The starting design was a 125-residue nanobody for which the model found no convincing position on the target, an ACT domain-containing protein from Rhizobium ruizarguesonis. All structures and binding outcomes here were computed, not measured.

Target sequence: MVGVILKRQHGEYAIAQLPVLSPIPSWCDGDGFVSVSRGADELSVICLKNRVPARVTSEGDWACFKLEGPISPNESGSIHSIVGQVAENGIEVFVVSTFGGEYIFVRNRDAAASIDCLMAAGHHVT

Starting nanobody: EVQLVESGGGLVQPGGSLRLSCAASGVTLRVIIAGWFRQAPGKGREFVATHLRGGGIDRTNYADSVKGRFTISRDNAGNSVYLQMNSLRAEDTAVYYCLFVLDGPRPSDPLEQYWGQGTQVTVSS

Co-folded model of the target and the binder:
Amino acid sequence: MVGVILKRQHGEYAIAQLPVLSPIPSWCDGDGFVSVSRGADELSVICLKNRVPARVTSEGDWACFKLEGPISPNESGSIHSIVGQVAENGIEVFVVSTFGGEYIFVRNRDAAASIDCLMAAGHHVT
Amino acid sequence: EVQLVESGGGLVQPGGSLRLSCAASGVTLRVIIAGWFRQAPGKGREFVATHLRGGGIDRTNYADSVKGRFTISRDNAGNSVYLQMNSLRAEDTAVYYCLFVLDGPRPSDPLEQYWGQGTQVTVSS
């Protein structure tokens, strides 16, 4: 099996919750990954934790890994298998997919264990 | 420009040993992953071994079919990778390709993959 390459992104991330009709906050923009999702019931923001104001409801200390793609051009690992391997080891995980790729989030305290289980499954984490 | 040069392939009897080498040419490189893949006739290219260097920790991965028989290593400078192949079997016959994965020049740049041209390993009586 040919695995994928995951690149750990610098910093700690938070997922913040705002009222659904809130304007997109200017504080979320900056370096690193930024995701803004407006659903039926909330505006959800993912960005570096240090940009989230203290009064905003958020869950912090997420480590971020960017999926850099497969090592072999003939084969690819799927985001489903990567998430499955992490989750099967009892690690809380979520994914944000973009046009250009996928970002995988685990609790910062679980980052080392996540790296170990992904590498044991044949993936590469840099 | 990065060029990879493999060497050490050849004809060997079952049970024998070979050592493959792959060197990158060019200026100082930040090689994150170095590895070996192989392709037997009529088959796709398959994973053999990789060596990851990052965060002060080195990690190796092997295909199940080669565990205990093959050993990957890198020199301290990180521009060369080696594959020690012991207890060779007929099914190890393939063209072996080395792979280097480099970090891009800027943090936002994608990783860059470079492949060698391959070296033939033939295990036959």

Residues are numbered sequentially along each chain, not by an antibody scheme. Each variant was built on, and compared with, the best design so far, called the template.

## Variant 1: I33D/T50L/Q113R

These mutations changed one residue in each CDR, none with known contacts. The model suggested that they left affinity for the target lower than before. The variant also lacked a reliable pose, so no single mutation could be blamed.

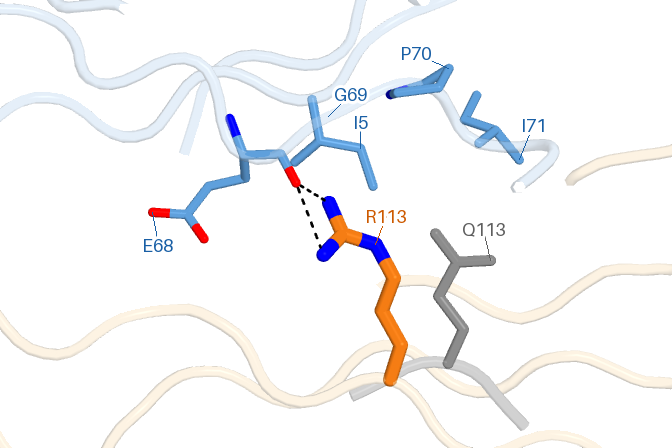
Q113R near target Glu68, Gly69 and Pro70, with the old side chain in gray, the new one in orange and target residues in blue. Dashes in these pictures mark polar contacts in a single prediction; the text goes by what most predictions agree on, which may be fewer bonds.

## Variant 2: I33T

Ile33 in CDR1, still without an established partner, became the smaller, polar threonine. I33T likely disfavored complex formation. Placement remained uncertain, leaving no contacts to explain the loss.

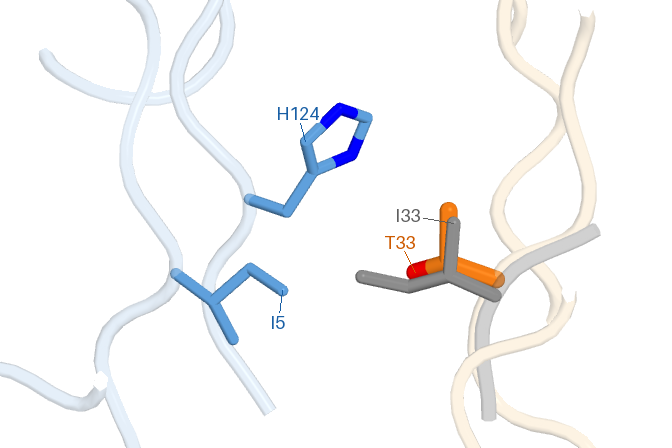
I33T near target Ile5 and His124.

## Variant 3: S108D

Ser108 in CDR3, also without defined contacts, gave way to aspartate. Following S108D, the complex showed greatly improved predicted binding, and this variant became the template.

The nanobody now had a credible pose. Asp108 rested against target Gln9 and His10, hydrogen bonding to both the backbone and side chain of His10. A carboxylate is a strong hydrogen bond acceptor, and this one probably anchored CDR3 to that target loop.

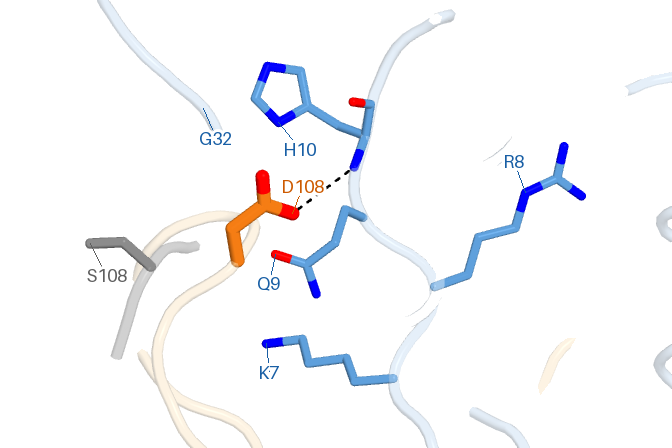
S108D near target Gln9 and His10, with the old binder laid onto the new pose.

## Variant 4: L99E

Leu99, at the base of CDR3, lay against target Ile71. The model suggested that glutamate here left affinity far lower than before. The pose became unreliable, plausibly because a charge is costly to bury against a hydrophobic side chain.

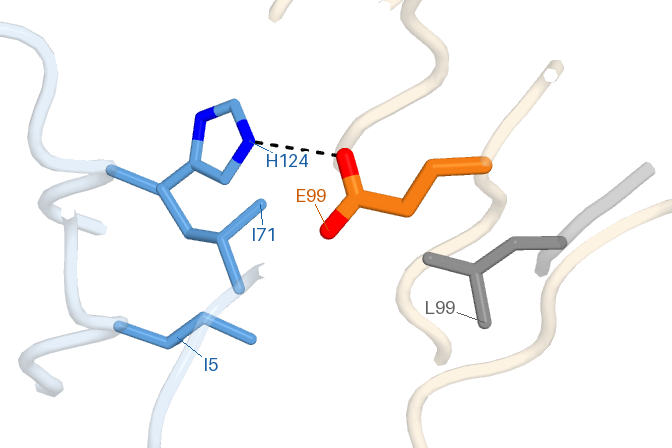
L99E near target Ile5, Ile71 and His124.

## Variant 5: L99G

Glycine removed the same leucine side chain from beside target Ile71. L99G likely disfavored complex formation. Gly99 made no lasting contact, although binder Gln113 and Trp115 now reached Ile71. Together, the two substitutions implied that losing the leucine's packing was costly, and that putting a charge in its place was costlier.

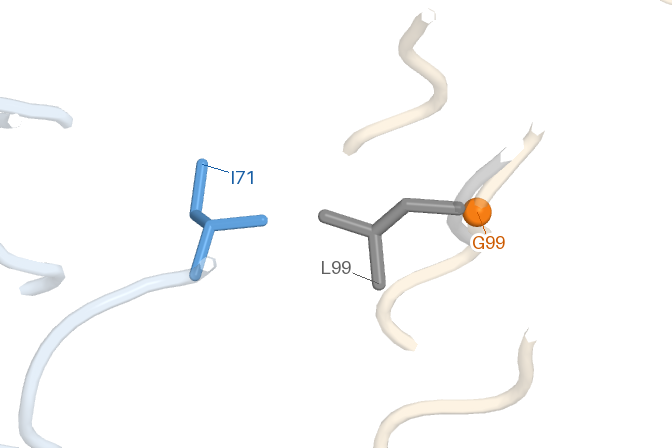
L99G near target Ile71.

## Variant 6: V101I/R106D/P110R

In CDR3, Val101 packed against target Ile5, while Arg106 and Pro110 only grazed target Lys7 and Glu68, respectively. Following these mutations, the complex showed severely impaired predicted binding. No dependable pose remained. Added bulk, a reversed charge or the loss of proline's rigidity could each have contributed.

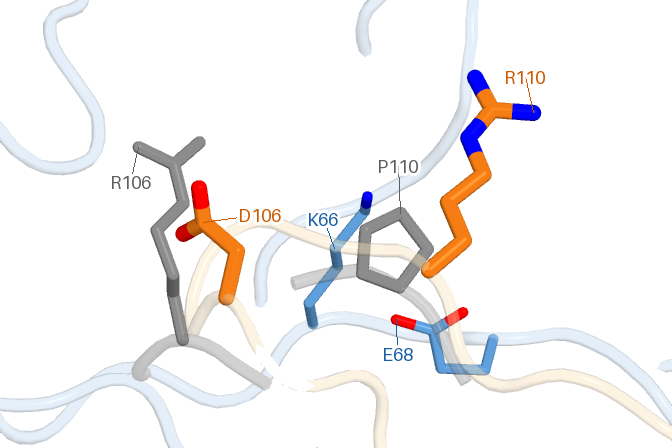
P110R and R106D, with target Lys66 and Glu68.

## Variant 7: D103I/R106T/D108E

Asp103 formed a salt bridge with target Lys7, Arg106 brushed that lysine, and Asp108 held target Gln9 and His10. The model suggested that replacing all three left affinity much lower. It could no longer place the nanobody with confidence. Isoleucine cannot form a salt bridge, and glutamate may have overreached His10, but these effects were not separated.

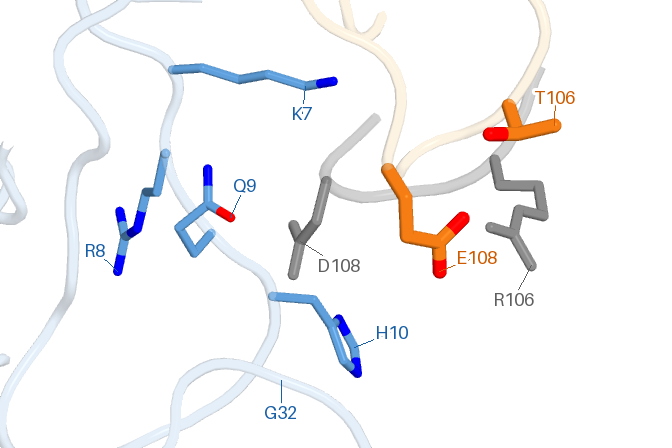
D108E and R106T, with target Lys7, Gln9 and His10.

## Variant 8: D103T/D108E/L111S

The same aspartates, partners of target Lys7 and His10, were changed along with Leu111. This CDR3 leucine lay against target Lys7 and Glu68 and made a backbone hydrogen bond to Glu68. The combination likely disfavored complex formation strongly. The pose was again lost, perhaps because several neighboring attachments were disturbed at once.

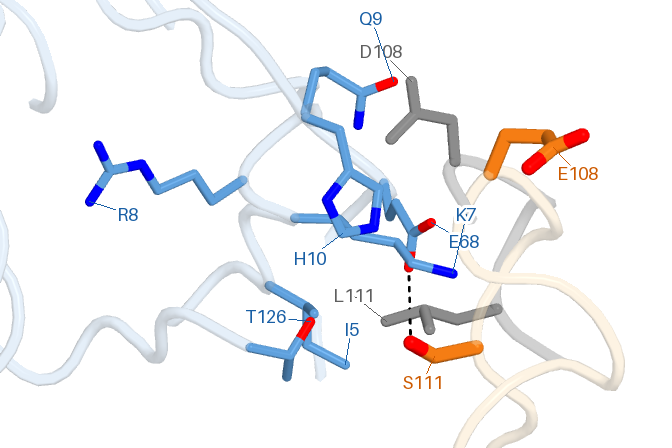
L111S and D108E, with target Lys7, His10 and Glu68.

## Variant 9: D109E

Asp109 in CDR3 hydrogen bonded to target Lys7 through its backbone. Following D109E, which lengthened the side chain but kept its charge, predicted binding was greatly impaired. The backbone bond survived and binder Leu111 gained contact with target Ile5, so the contacts did not explain the decline.

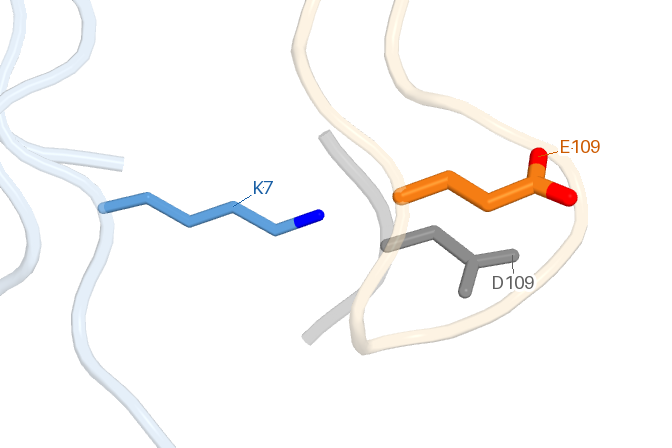
D109E near target Lys7.

## Variant 10: G55D/P107S/Q113Y

Gly55 in CDR2 had no regular partner. In CDR3, Pro107 lightly touched target His10, and Gln113 hydrogen bonded to the backbone of target Pro70. The model suggested that these mutations left affinity far lower, with no trustworthy pose. Replacing glycine or proline can reshape a loop, and tyrosine may have fitted poorly beside Pro70, but the cause remained unresolved.

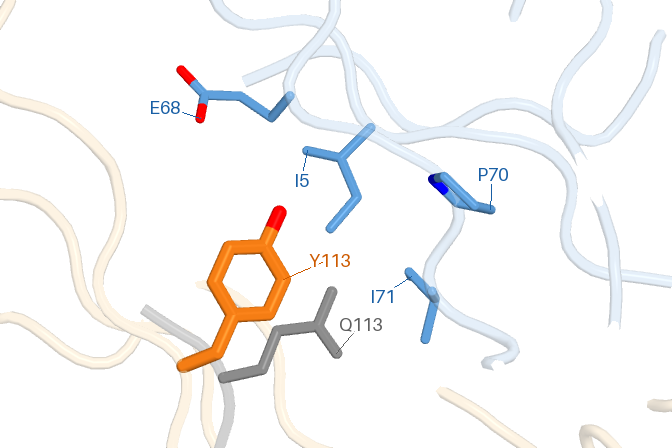
Q113Y near target Glu68, Pro70 and Ile71.

## Variant 11: D103E

Asp103, the salt-bridge partner of target Lys7, became glutamate. D103E likely disfavored complex formation. Glu103 had no stable target contact, and binder Asp108 lost its hydrogen bond to the side chain of target His10. Keeping the charge was apparently not enough, as the salt bridge seemed to need aspartate's shorter reach.

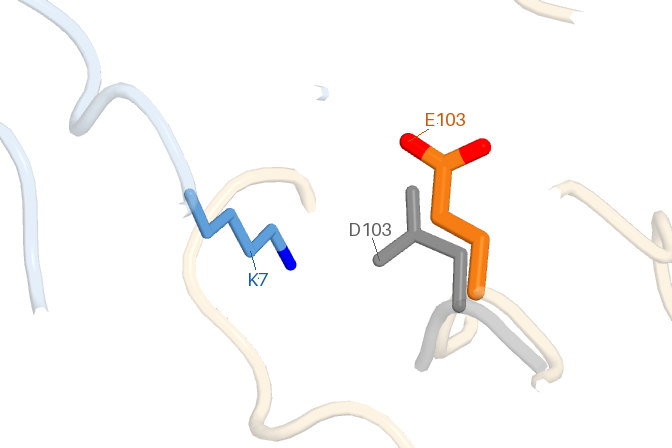
D103E near target Lys7.

## Variant 12: Q113R

Gln113, bonded to the backbone of target Pro70, was changed to arginine on its own. Following Q113R, the complex showed improved predicted binding, and the variant became the template, now carrying S108D/Q113R.

Arg113 hydrogen bonded to the backbone of target Glu68, Gly69 and Pro70. Its broad guanidinium group probably suited this run of carbonyl oxygens. The same mutation had appeared in variant 1, but with other changes and before Asp108 was present.

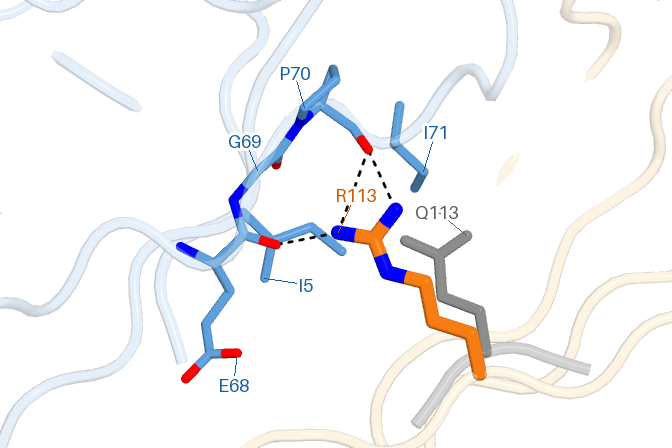
Q113R near target Glu68, Gly69 and Pro70.

## Variant 13: P107E

In this template, Pro107 made a backbone hydrogen bond to target Lys7. The model suggested that P107E left affinity much lower than before.

Glu107 kept that bond and both packed against and hydrogen bonded to target His10. Binder Arg59 gained a salt bridge with target Asp116, and binder Leu111 reached target Ile5. However, binder Phe37, Arg45 and Asp108 lost their packing against target Ile71, Pro73 and Gln9, respectively. Without the proline, the loop may have shifted the nanobody away from more valuable contacts.

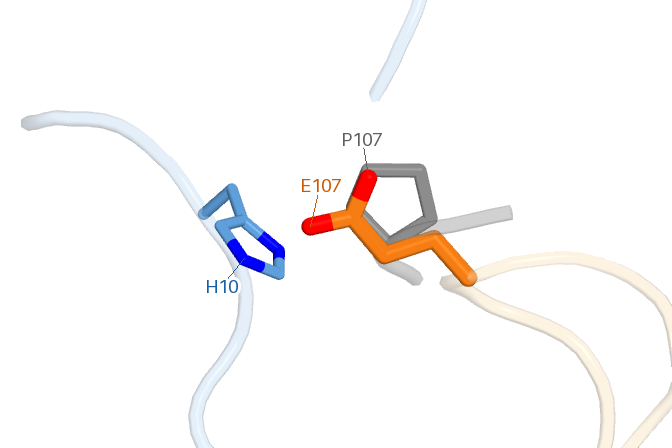
P107E near target His10.

## Variant 14: D109E/L111S/R113Y

Asp109 bonded to target Lys7, Leu111 lay against target Lys7 and Glu68, and Arg113 held the target backbone from Glu68 to Pro70. Changing them together likely disfavored complex formation by a wide margin. No clear pose emerged. D109E had been damaging alone, and tyrosine probably could not reproduce the arginine's hydrogen bonds.

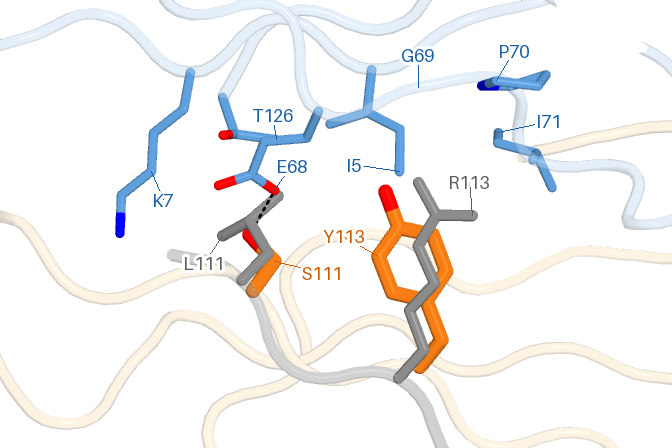
R113Y and L111S, with target Lys7, Glu68 and Pro70.

## Variant 15: R106A

Arg106 made only glancing contact with target Lys7. Following R106A, the complex showed essentially unchanged predicted binding, and the template was kept. Ala106 still skimmed Lys7, while binder Arg59 gained a salt bridge with target Asp116. The long side chain at 106 evidently contributed little.

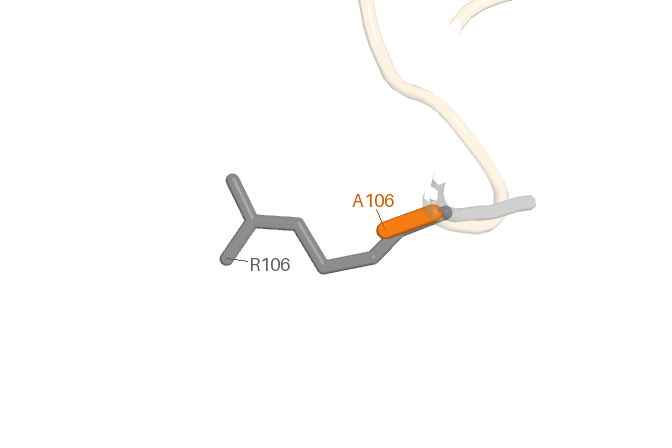
R106A, with no target residue close enough to be drawn.

## Variant 16: G54V/I57V/L111N

Gly54 and Ile57 in CDR2 had no persistent contacts, while Leu111 lay against target Lys7 and Glu68, with its backbone bonded to Glu68. The model suggested that these mutations left affinity higher than before, and all three were carried forward.

Asn111 kept the leucine's contacts and added hydrogen bonds to target Lys7, Glu68 and Thr126. Val54 just reached target Val125 and Thr126, Val57 remained uninvolved, and binder Ile33 gained packing against Thr126. An amide plausibly suited the polar surroundings of position 111, although no variant isolated its contribution.

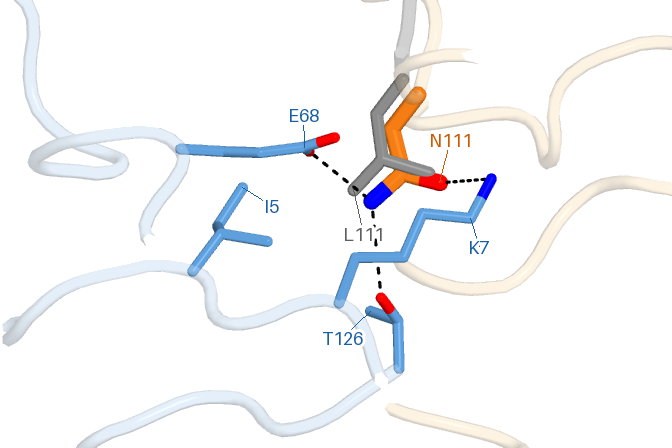
L111N near target Lys7, Glu68 and Thr126.

## The resulting design

The best design carried G54V/I57V/S108D/L111N/Q113R. It had a confidently modelled interface and far better predicted binding than the start.

Final nanobody: EVQLVESGGGLVQPGGSLRLSCAASGVTLRVIIAGWFRQAPGKGREFVATHLRVGGVDRTNYADSVKGRFTISRDNAGNSVYLQMNSLRAEDTAVYYCLFVLDGPRPDDPNERYWGQGTQVTVSS

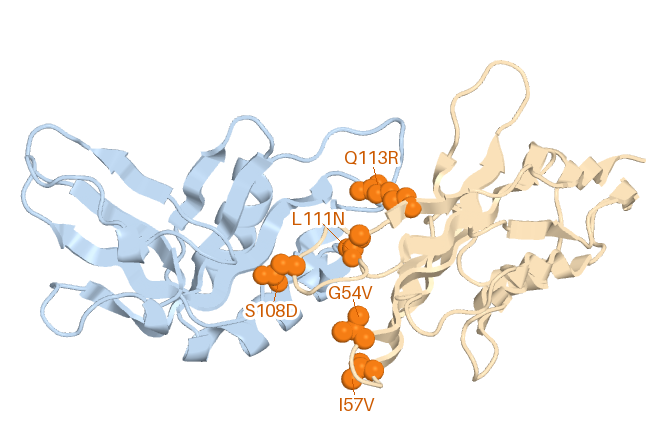
The whole final complex, with the target in pale blue, the binder in pale orange and side chains that differ from the start as orange spheres.

## What the predictions favor

Along the target's polar surface, the predictions favored precisely sized hydrogen bonding groups in CDR3. These were Asp108 for target Gln9 and His10, Asp103 for target Lys7, and Arg113 for the target backbone at Glu68 and Pro70. Asn111 fitted among target Lys7, Glu68 and Thr126, though its benefit was less certain.

Around target Ile5 and Ile71, the model placed hydrophobic side chains: binder Ile33, Phe37, Leu99 and Val101. Of these, Leu99 had the clearest support from single mutations. Binder Thr50, Leu52 and Arg59 covered target Met119 and His124, while framework Arg45 and Trp115 met target Pro73, although none was tested alone.

The predictions argued against charging or removing the side chain at binder position 99, lengthening Asp103 or Asp109 to glutamate, and replacing Pro107 with glutamate. Arg106 appeared dispensable. On this target, neither a conserved charge nor added contacts guaranteed better predicted binding, and the favored changes built on the existing CDR3 anchors without displacing them.